# Design review: a nanobody against the repressor RbsR

The target is RbsR, a transcriptional repressor from Enterobacteriaceae, and the sequence used may cover just one domain. Its site combines a beta strand, the helices on either side and nearby loops.

Target sequence: MTSDFEFGGGFSAMQQLLALPQRPQAVFVGNDAMAVGAYQALYQAGLQIPQDMALVGYDDIELARYMTPPLTTIHQPKDELGELAIDVLIHRMADPQQIQQRVQLTPELVVRGSA

Starting nanobody, 126 residues: QVQLVESGGGLVQPGGSLRLSCAASGSNFSSNVMGWYRQAPGKQRELVAHIHPDGRTDYADSVKGRFTISRDNAKNTVYLQMNSLKPEDTAVYYCNERGYLGGFLLRSENGALDSWGQGTQVTVSS

Backbone model:
Amino acid sequence: MTSDFEFGGGFSAMQQLLALPQRPQAVFVGNDAMAVGAYQALYQAGLQIPQDMALVGYDDIELARYMTPPLTTIHQPKDELGELAIDVLIHRMADPQQIQQRVQLTPELVVRGSA
Amino acid sequence: QVQLVESGGGLVQPGGSLRLSCAASGSNFSSNVMGWYRQAPGKQRELVAHIHPDGRTDYADSVKGRFTISRDNAKNTVYLQMNSLKPEDTAVYYCNERGYLGGFLLRSENGALDSWGQGTQVTVSS
Repeated sequence: MTSDFEFGGGFSAMQQLLALPQRPQAVFVGNDAMAVGAYQALYQAGLQIPQDMALVGYDDIELARYMTPPLTTIHQPKDELGELAIDVLIHRMADPQQIQQRVQLTPELVVRGSA
Repeated sequence: QVQLVESGGGLVQPGGSLRLSCAASGSNFSSNVMGWYRQAPGKQRELVAHIHPDGRTDYADSVKGRFTISRDNAKNTVYLQMNSLKPEDTAVYYCNERGYLGGFLLRSENGALDSWGQGTQVTVSS
């Protein structure tokens, strides 16, 4: 599926994702605007962020800090950081002390409440 | 459906080299993260290397400096050049393509949402 508009595209993609037999633990969303749509889809499904699914956005738009929960994202985007950021955040449940050190090594990663 | 087919495995002496290939079909290969994982008998499958669409690479510590991952987007093929092979490298090697849906990169601890090849055996033994 190709997103036509970022908000609607994020909503539709998340709805399709939630229809899968197995739900991902985390997703990297191609930009923060798509994350807004994804949030709404998760809300309508009765799912909590990050407890049922962690999300990481991209771009650090102004809205990201005012979403509920505030969106973890990447400031001053470079493509190489998205994969690293989500891998770091997936491991935080297993070793919170080690997660703190890895976050310090990725200064473009803005950690908020969505991961 | 994404299909991933590995080749290039075999038996090699310690210190030897092998080159693995993985041909992908039915995927958006040039835009996706590709990788190699391995599973030794009685162990969990572990990451060996990733290569990103822009050419960035990541390696497990145990293979850095010995293994090189590369990709050829024109042939939809990812490679793993394995040099200075050790008995500890003995495993089934699997090609991996990260799960995507609607522009979302999907993550699960078990890679259950990724695409996986059938695996190719690499045996390093004297």

All structures and binding outcomes here come from computation, and none has been measured.

The starting binder works mainly through its CDR3 loop. Binder L105 and R107 form backbone hydrogen bonds with the target strand at Q25, A26 and F28, while binder L101, F104 and L106 lie against the helix bearing target L17. CDR2 sits near target E80. Each variant is compared with the working design, the best so far, and its mutations carry forward only if it improves on that design. Mutated positions always belong to the binder.

## L to F at position 113

Changing L to F at position 113, in CDR3, is predicted to be harmless, with no real gain. Leucine rests on target loop residues Q22 and P24, and the larger ring also reaches R23. The extra contact makes little difference, so the working design keeps leucine.

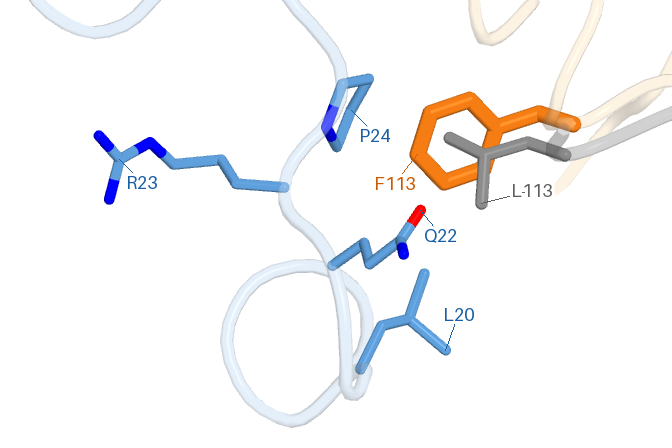
L to F at position 113 beside target L20, Q22, R23 and P24, with the old side chain gray, the new one orange and target residues blue. Only one of the repeated predictions is pictured each time, with dashes for its possible hydrogen bonds; some don't hold up in repeat predictions, and the text doesn't count them.

## F to V at position 104

The CDR3 mutation F to V at position 104 is predicted to be very harmful. Phenylalanine sits among target G10, A13, M14, V29, M34 and A38, a nonpolar pocket between helices and strand. The variant has no reliable placement, plausibly because valine is too short to fill that space.

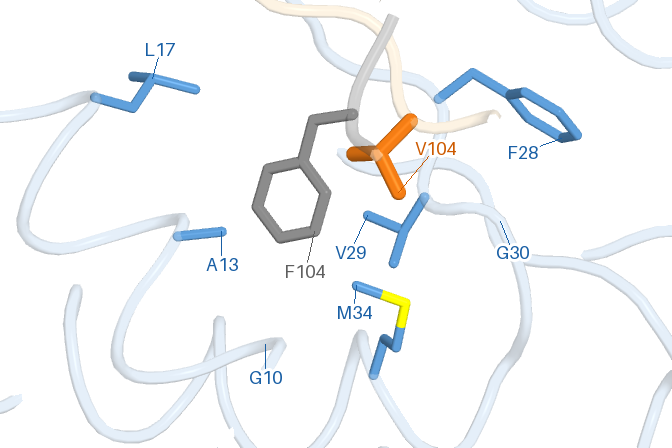
F to V at position 104, overlaid on the earlier pose, with target G10, A13, V29 and M34.

## F to Y at position 104 and L to R at position 106

Together, F to Y at position 104 and L to R at position 106 are predicted to be severely harmful. Binder L106 normally touches target L17 and P24, beside the pocket, but this variant's contacts are uncertain. Both mutations bring polar groups to nonpolar surfaces, so either could be responsible.

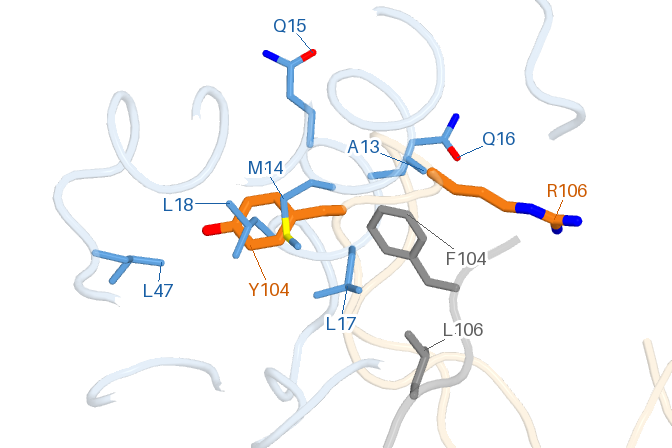
F to Y at position 104 and L to R at position 106, overlaid on the earlier pose, with target A13, M14 and L17.

## L to I at position 106

A change of L to I at position 106 is predicted to be harmful. Leucine's contacts with target L17 and P24 give way to an unsettled pose. Since isoleucine is just as nonpolar but branches nearer the backbone, shape probably matters here.

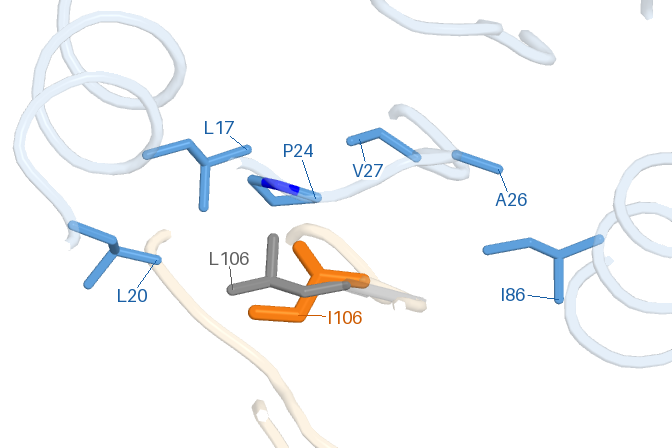
L to I at position 106, with target L17, L20, P24 and V27.

## R to K at position 107 and L to V at position 113

Pairing R to K at position 107 with L to V at position 113 is predicted to be very harmful. The arginine lies along target A26, I86 and I90 and forms a salt bridge with D87, whereas the variant cannot be placed with confidence. Lysine keeps the charge with less reach, and valine may fall short of target Q22 and P24, but their effects cannot be separated.

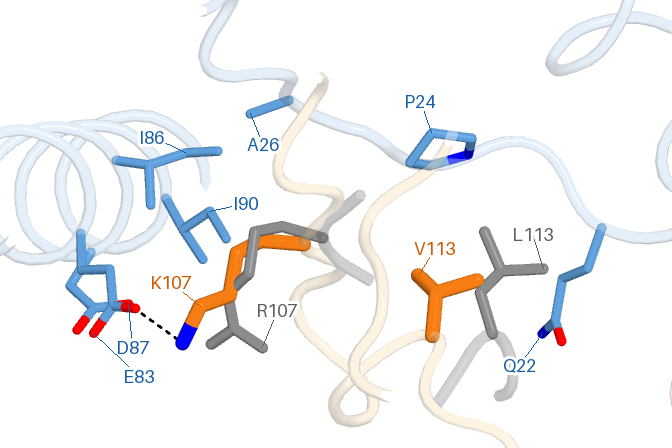
R to K at position 107 and L to V at position 113, with target Q22, P24, I86, D87 and I90.

## R to Y at position 107 and E to N at position 109

The variant with R to Y at position 107 and E to N at position 109 is predicted to be helpful, and it becomes the working design. The pose shifts. Tyrosine keeps the backbone bonds to target Q25 and A26 and meets M93, giving up I86, I90 and the D87 salt bridge. Asparagine, also in CDR3, holds target Q25 as glutamate did. The salt bridge appears dispensable, though neither mutation can take sole credit.

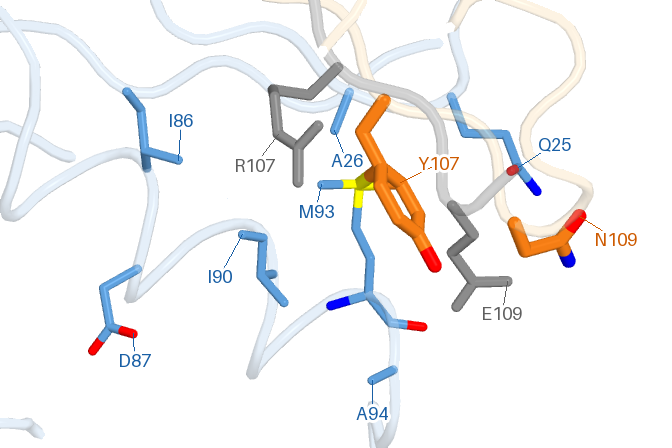
R to Y at position 107 and E to N at position 109, with target Q25, A26, D87 and M93.

## L to D at position 106

Mutating L to D at position 106 is predicted to be strongly harmful. No dependable pose remains. Putting a carboxylate where leucine covers target L17 and P24 would probably strip water from the charge without offering it a partner.

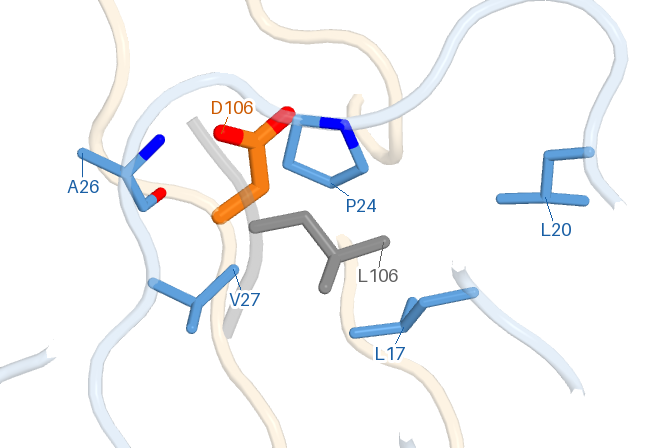
L to D at position 106, with target L17, L20 and P24.

## Y to E at position 107 and S to E at position 108

In combination, Y to E at position 107 and S to E at position 108 are predicted to be very harmful. Tyrosine leans on target A26 and M93, while serine only grazes Q22 and Q25. The glutamates have no trustworthy placement. Losing the ring, adding adjacent negative charges, or both may be the cause.

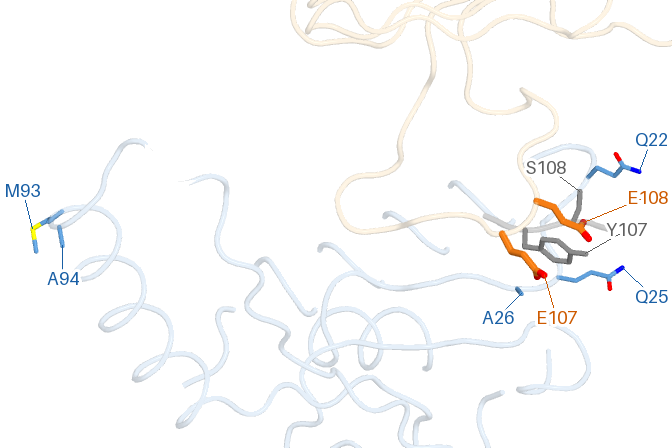
Y to E at position 107 and S to E at position 108, with target Q22, Q25, A26 and M93.

## S to D at position 108

On its own, S to D at position 108 is predicted to be harmful. Aspartate settles against target Q25 and the pose moves. Binder R98 gains a salt bridge to target D87, and binder G103 a backbone bond to target G30. These added contacts do not explain the outcome, and serine stays.

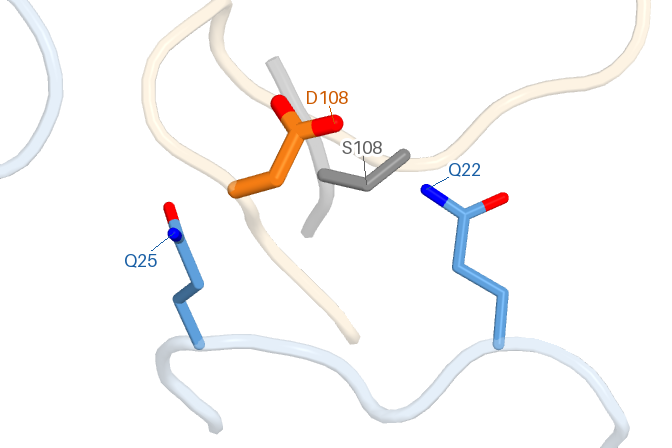
S to D at position 108, with target Q22 and Q25.

## D to G at position 54 and Y to R at position 107

Combining D to G at position 54, in CDR2, with Y to R at position 107 is predicted to be harmful. Glycine removes a negative charge near target E83 and bonds to E80 through its backbone. Arginine recovers target I86, D87 and I90 but loses the packing against A26 and M93. Binder V33 and Y100 also reach target E83, and binder H52 reaches target E80. The lost ring or a more flexible CDR2 may outweigh these gains.

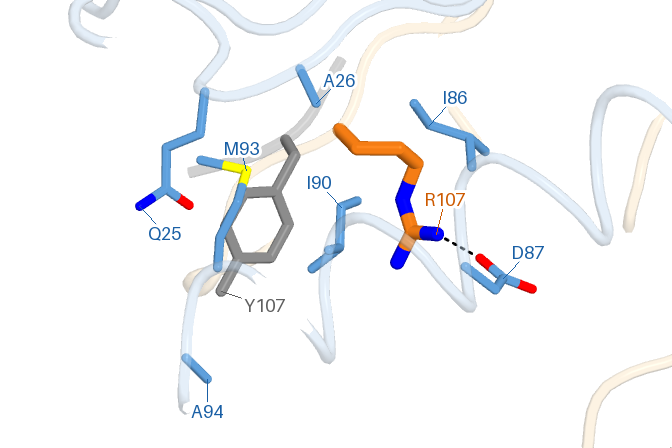
Y to R at position 107, with target A26, I86, D87, I90 and M93.

## A to V at position 112

In CDR3, A to V at position 112 is predicted to be highly harmful. Alanine only brushes target Q22, yet the valine variant finds no convincing pose. That slight contact explains little, although a branched side chain might disturb the loop's shape.

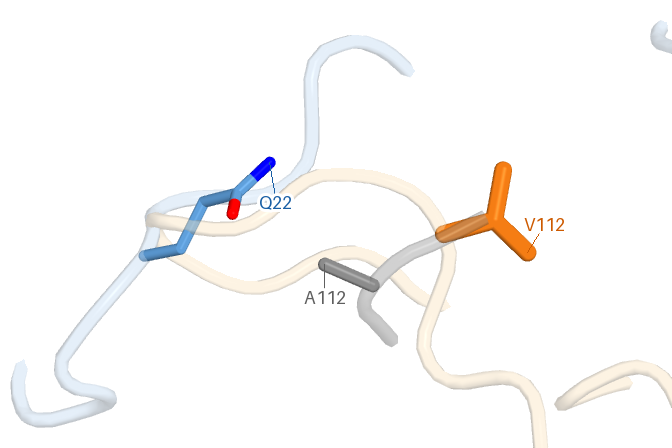
A to V at position 112, overlaid on the earlier pose, with target Q22.

## D to E at position 54 and F to L at position 104

The pair D to E at position 54 and F to L at position 104 is predicted to be very harmful. In the working design, the aspartate lies near target E83 and the phenylalanine fills its pocket, now touching target L17 and V27 too. The variant's placement is unresolved. Leucine may fill the pocket poorly, but glutamate's longer reach near an acidic surface could also contribute.

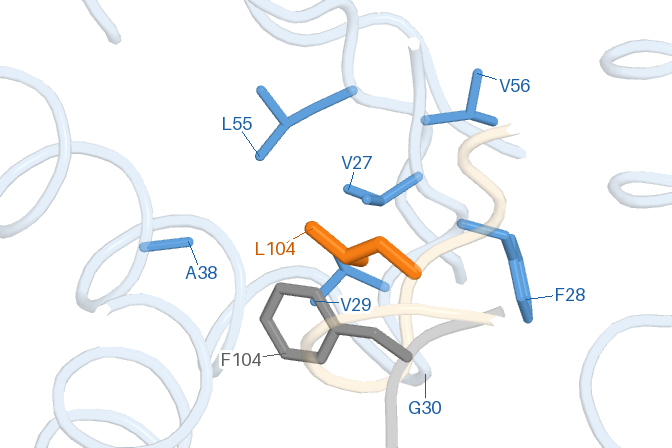
F to L at position 104, overlaid on the earlier pose, with target V27, V29 and A38.

## F to Y at position 104 and N to Y at position 109

Introducing F to Y at position 104 with N to Y at position 109 is predicted to be severely harmful. Neither the pocket contacts nor the hold on target Q25 can be reliably modelled afterwards. Both variants with tyrosine at 104 fare badly, suggesting that the pocket disfavors a hydroxyl, but each carries a second mutation.

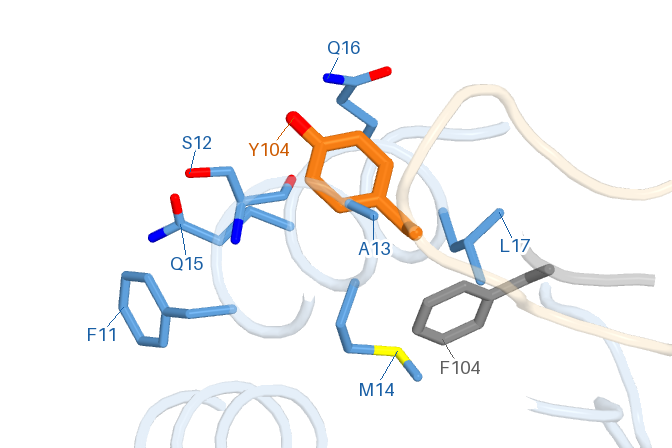
F to Y at position 104, overlaid on the earlier pose, with target A13, M14 and L17.

## Y to F at position 107

The mutation Y to F at position 107 is predicted to be helpful and enters the working design. The residue keeps its backbone bonds and its contacts with target A26 and M93, and adds I86 and I90. Without the hydroxyl, the ring probably sits more comfortably on this nonpolar helix face.

As the pose shifts, binder L47 meets target E83, binder A112 meets target Q22, and binder D61 approaches the similarly charged target E80. Binder F104 loses touch with target M14 and M34.

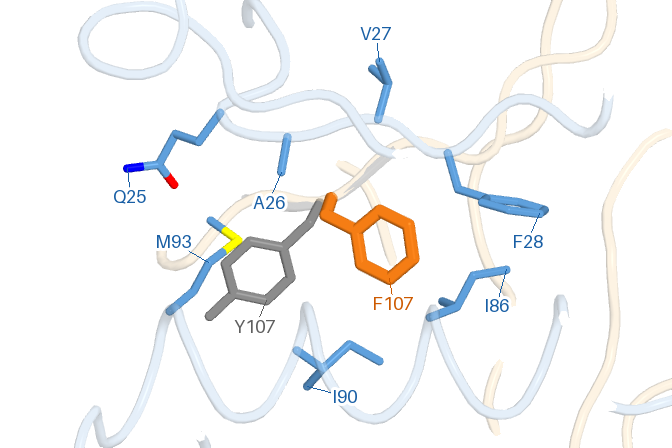
Y to F at position 107, with target A26, I86, I90 and M93.

## D to N at position 58 and N to S at position 109

Jointly, D to N at position 58 and N to S at position 109 are predicted to be helpful, and both are kept. The CDR2 aspartate skims target D79, E80 and E83, whereas its replacement rests on L81. Serine retains the backbone bond to target Q25 and adds another hydrogen bond there, while the bond to target M93 goes. Less charge repulsion, a better fit to Q25, or both could account for the gain.

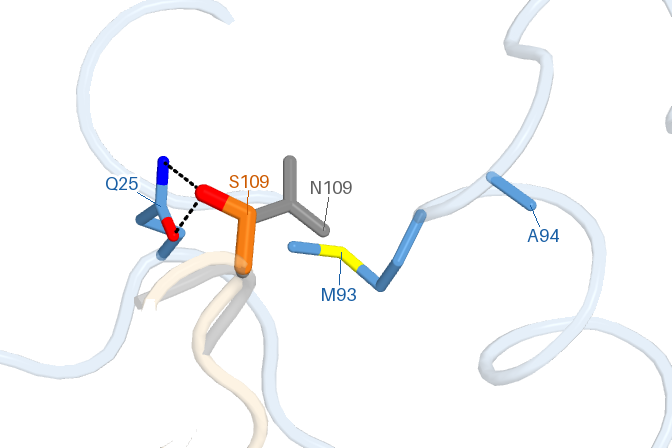
N to S at position 109, with target Q25, M93 and A94.

## L to F at position 113

On this working design, L to F at position 113 is predicted to be helpful and is adopted. Leucine now touches only target P24, while phenylalanine spans L20, R23 and P24. Binder N58 also gains contact with target E83. The same mutation is merely harmless in the starting design, so the intervening pose shifts may be what lets the ring reach target L20.

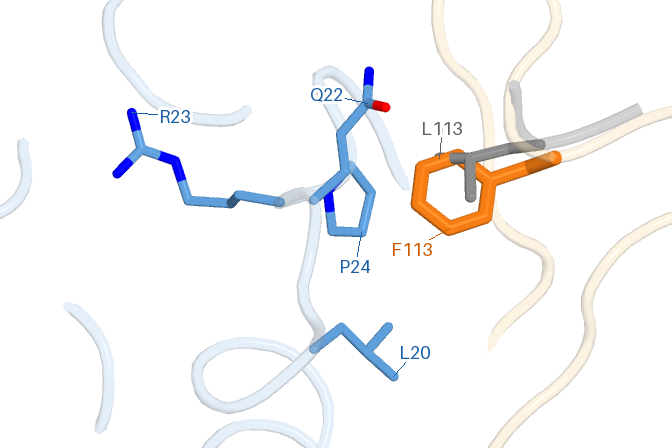
L to F at position 113, with target L20, Q22, R23 and P24.

## H to F at position 52 and L to I at position 101

A variant carrying H to F at position 52 and L to I at position 101 is predicted to be harmless but no better. Neither residue at 52, in CDR2, touches the target steadily. In CDR3, isoleucine covers target Q16, L17 and L20 as leucine does, suggesting some tolerance of shape. Binder N58 loses its packing against target E83, and the working design stands.

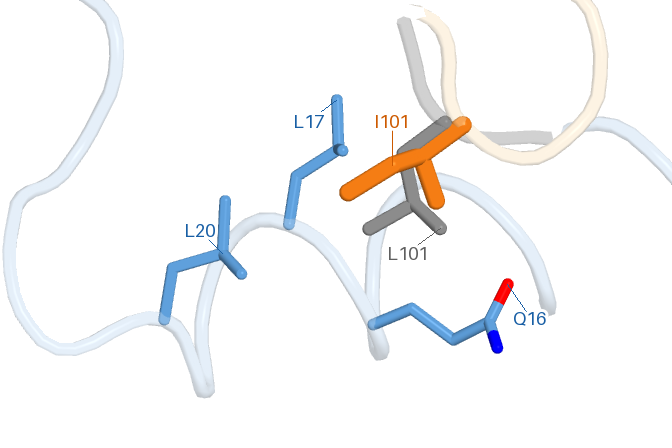
L to I at position 101, with target Q16, L17 and L20.

## H to F at position 52

Alone, H to F at position 52 is predicted to be neutral and is not kept. Neither ring makes lasting contact with the target. Binder N58 stops packing against target E83 and binder K64 loses a salt bridge to target D79, so these contacts may contribute little.

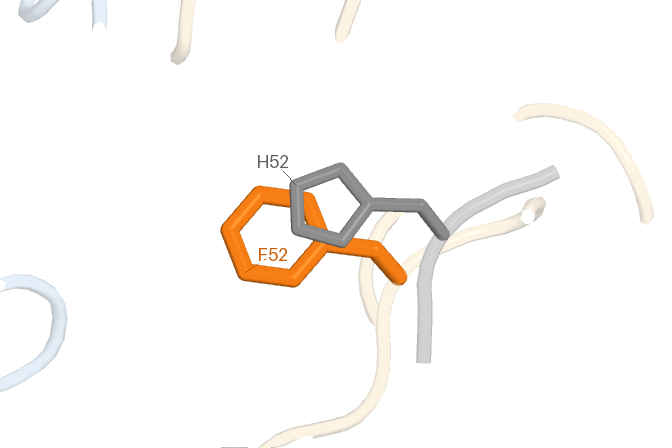
H to F at position 52, with no target residue near enough to draw.

## The final design

The best design overall is: QVQLVESGGGLVQPGGSLRLSCAASGSNFSSNVMGWYRQAPGKQRELVAHIHPDGRTNYADSVKGRFTISRDNAKNTVYLQMNSLKPEDTAVYYCNERGYLGGFLLFSSNGAFDSWGQGTQVTVSS

It carries D to N at position 58, R to F at position 107, E to S at position 109 and L to F at position 113. It is predicted to be far better than the start, with a confidently modelled interface.

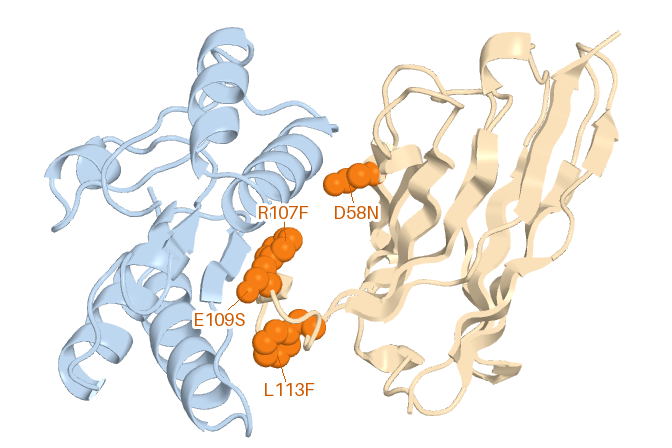
The final complex, with the target pale blue, the binder pale orange and side chains that differ from the start as orange spheres.

## What this target wants from a binder

The predictions favor a CDR3 that pairs with the target strand through the backbone at positions 105 and 107, flanked by closely fitting nonpolar side chains. That means phenylalanine at 104 in the pocket, leucine at 106 against target L17 and P24, and phenylalanine at 107 against target I86, L89, I90 and M93. In this pose, phenylalanine also suits 113, and 101 accepts leucine or isoleucine. Small neutral serines at 108 and 109 bond to target Q25, and neutral asparagine at 58 faces the acidic patch, although the gains at 58 and 109 are only seen together.

The predictions disfavor valine at 104 or 112, isoleucine at 106, and acidic residues at 106 and 108. Tyrosine or leucine at 104, arginine at 106, and lysine or glutamate at 107 also look risky, though that evidence comes only from paired mutations.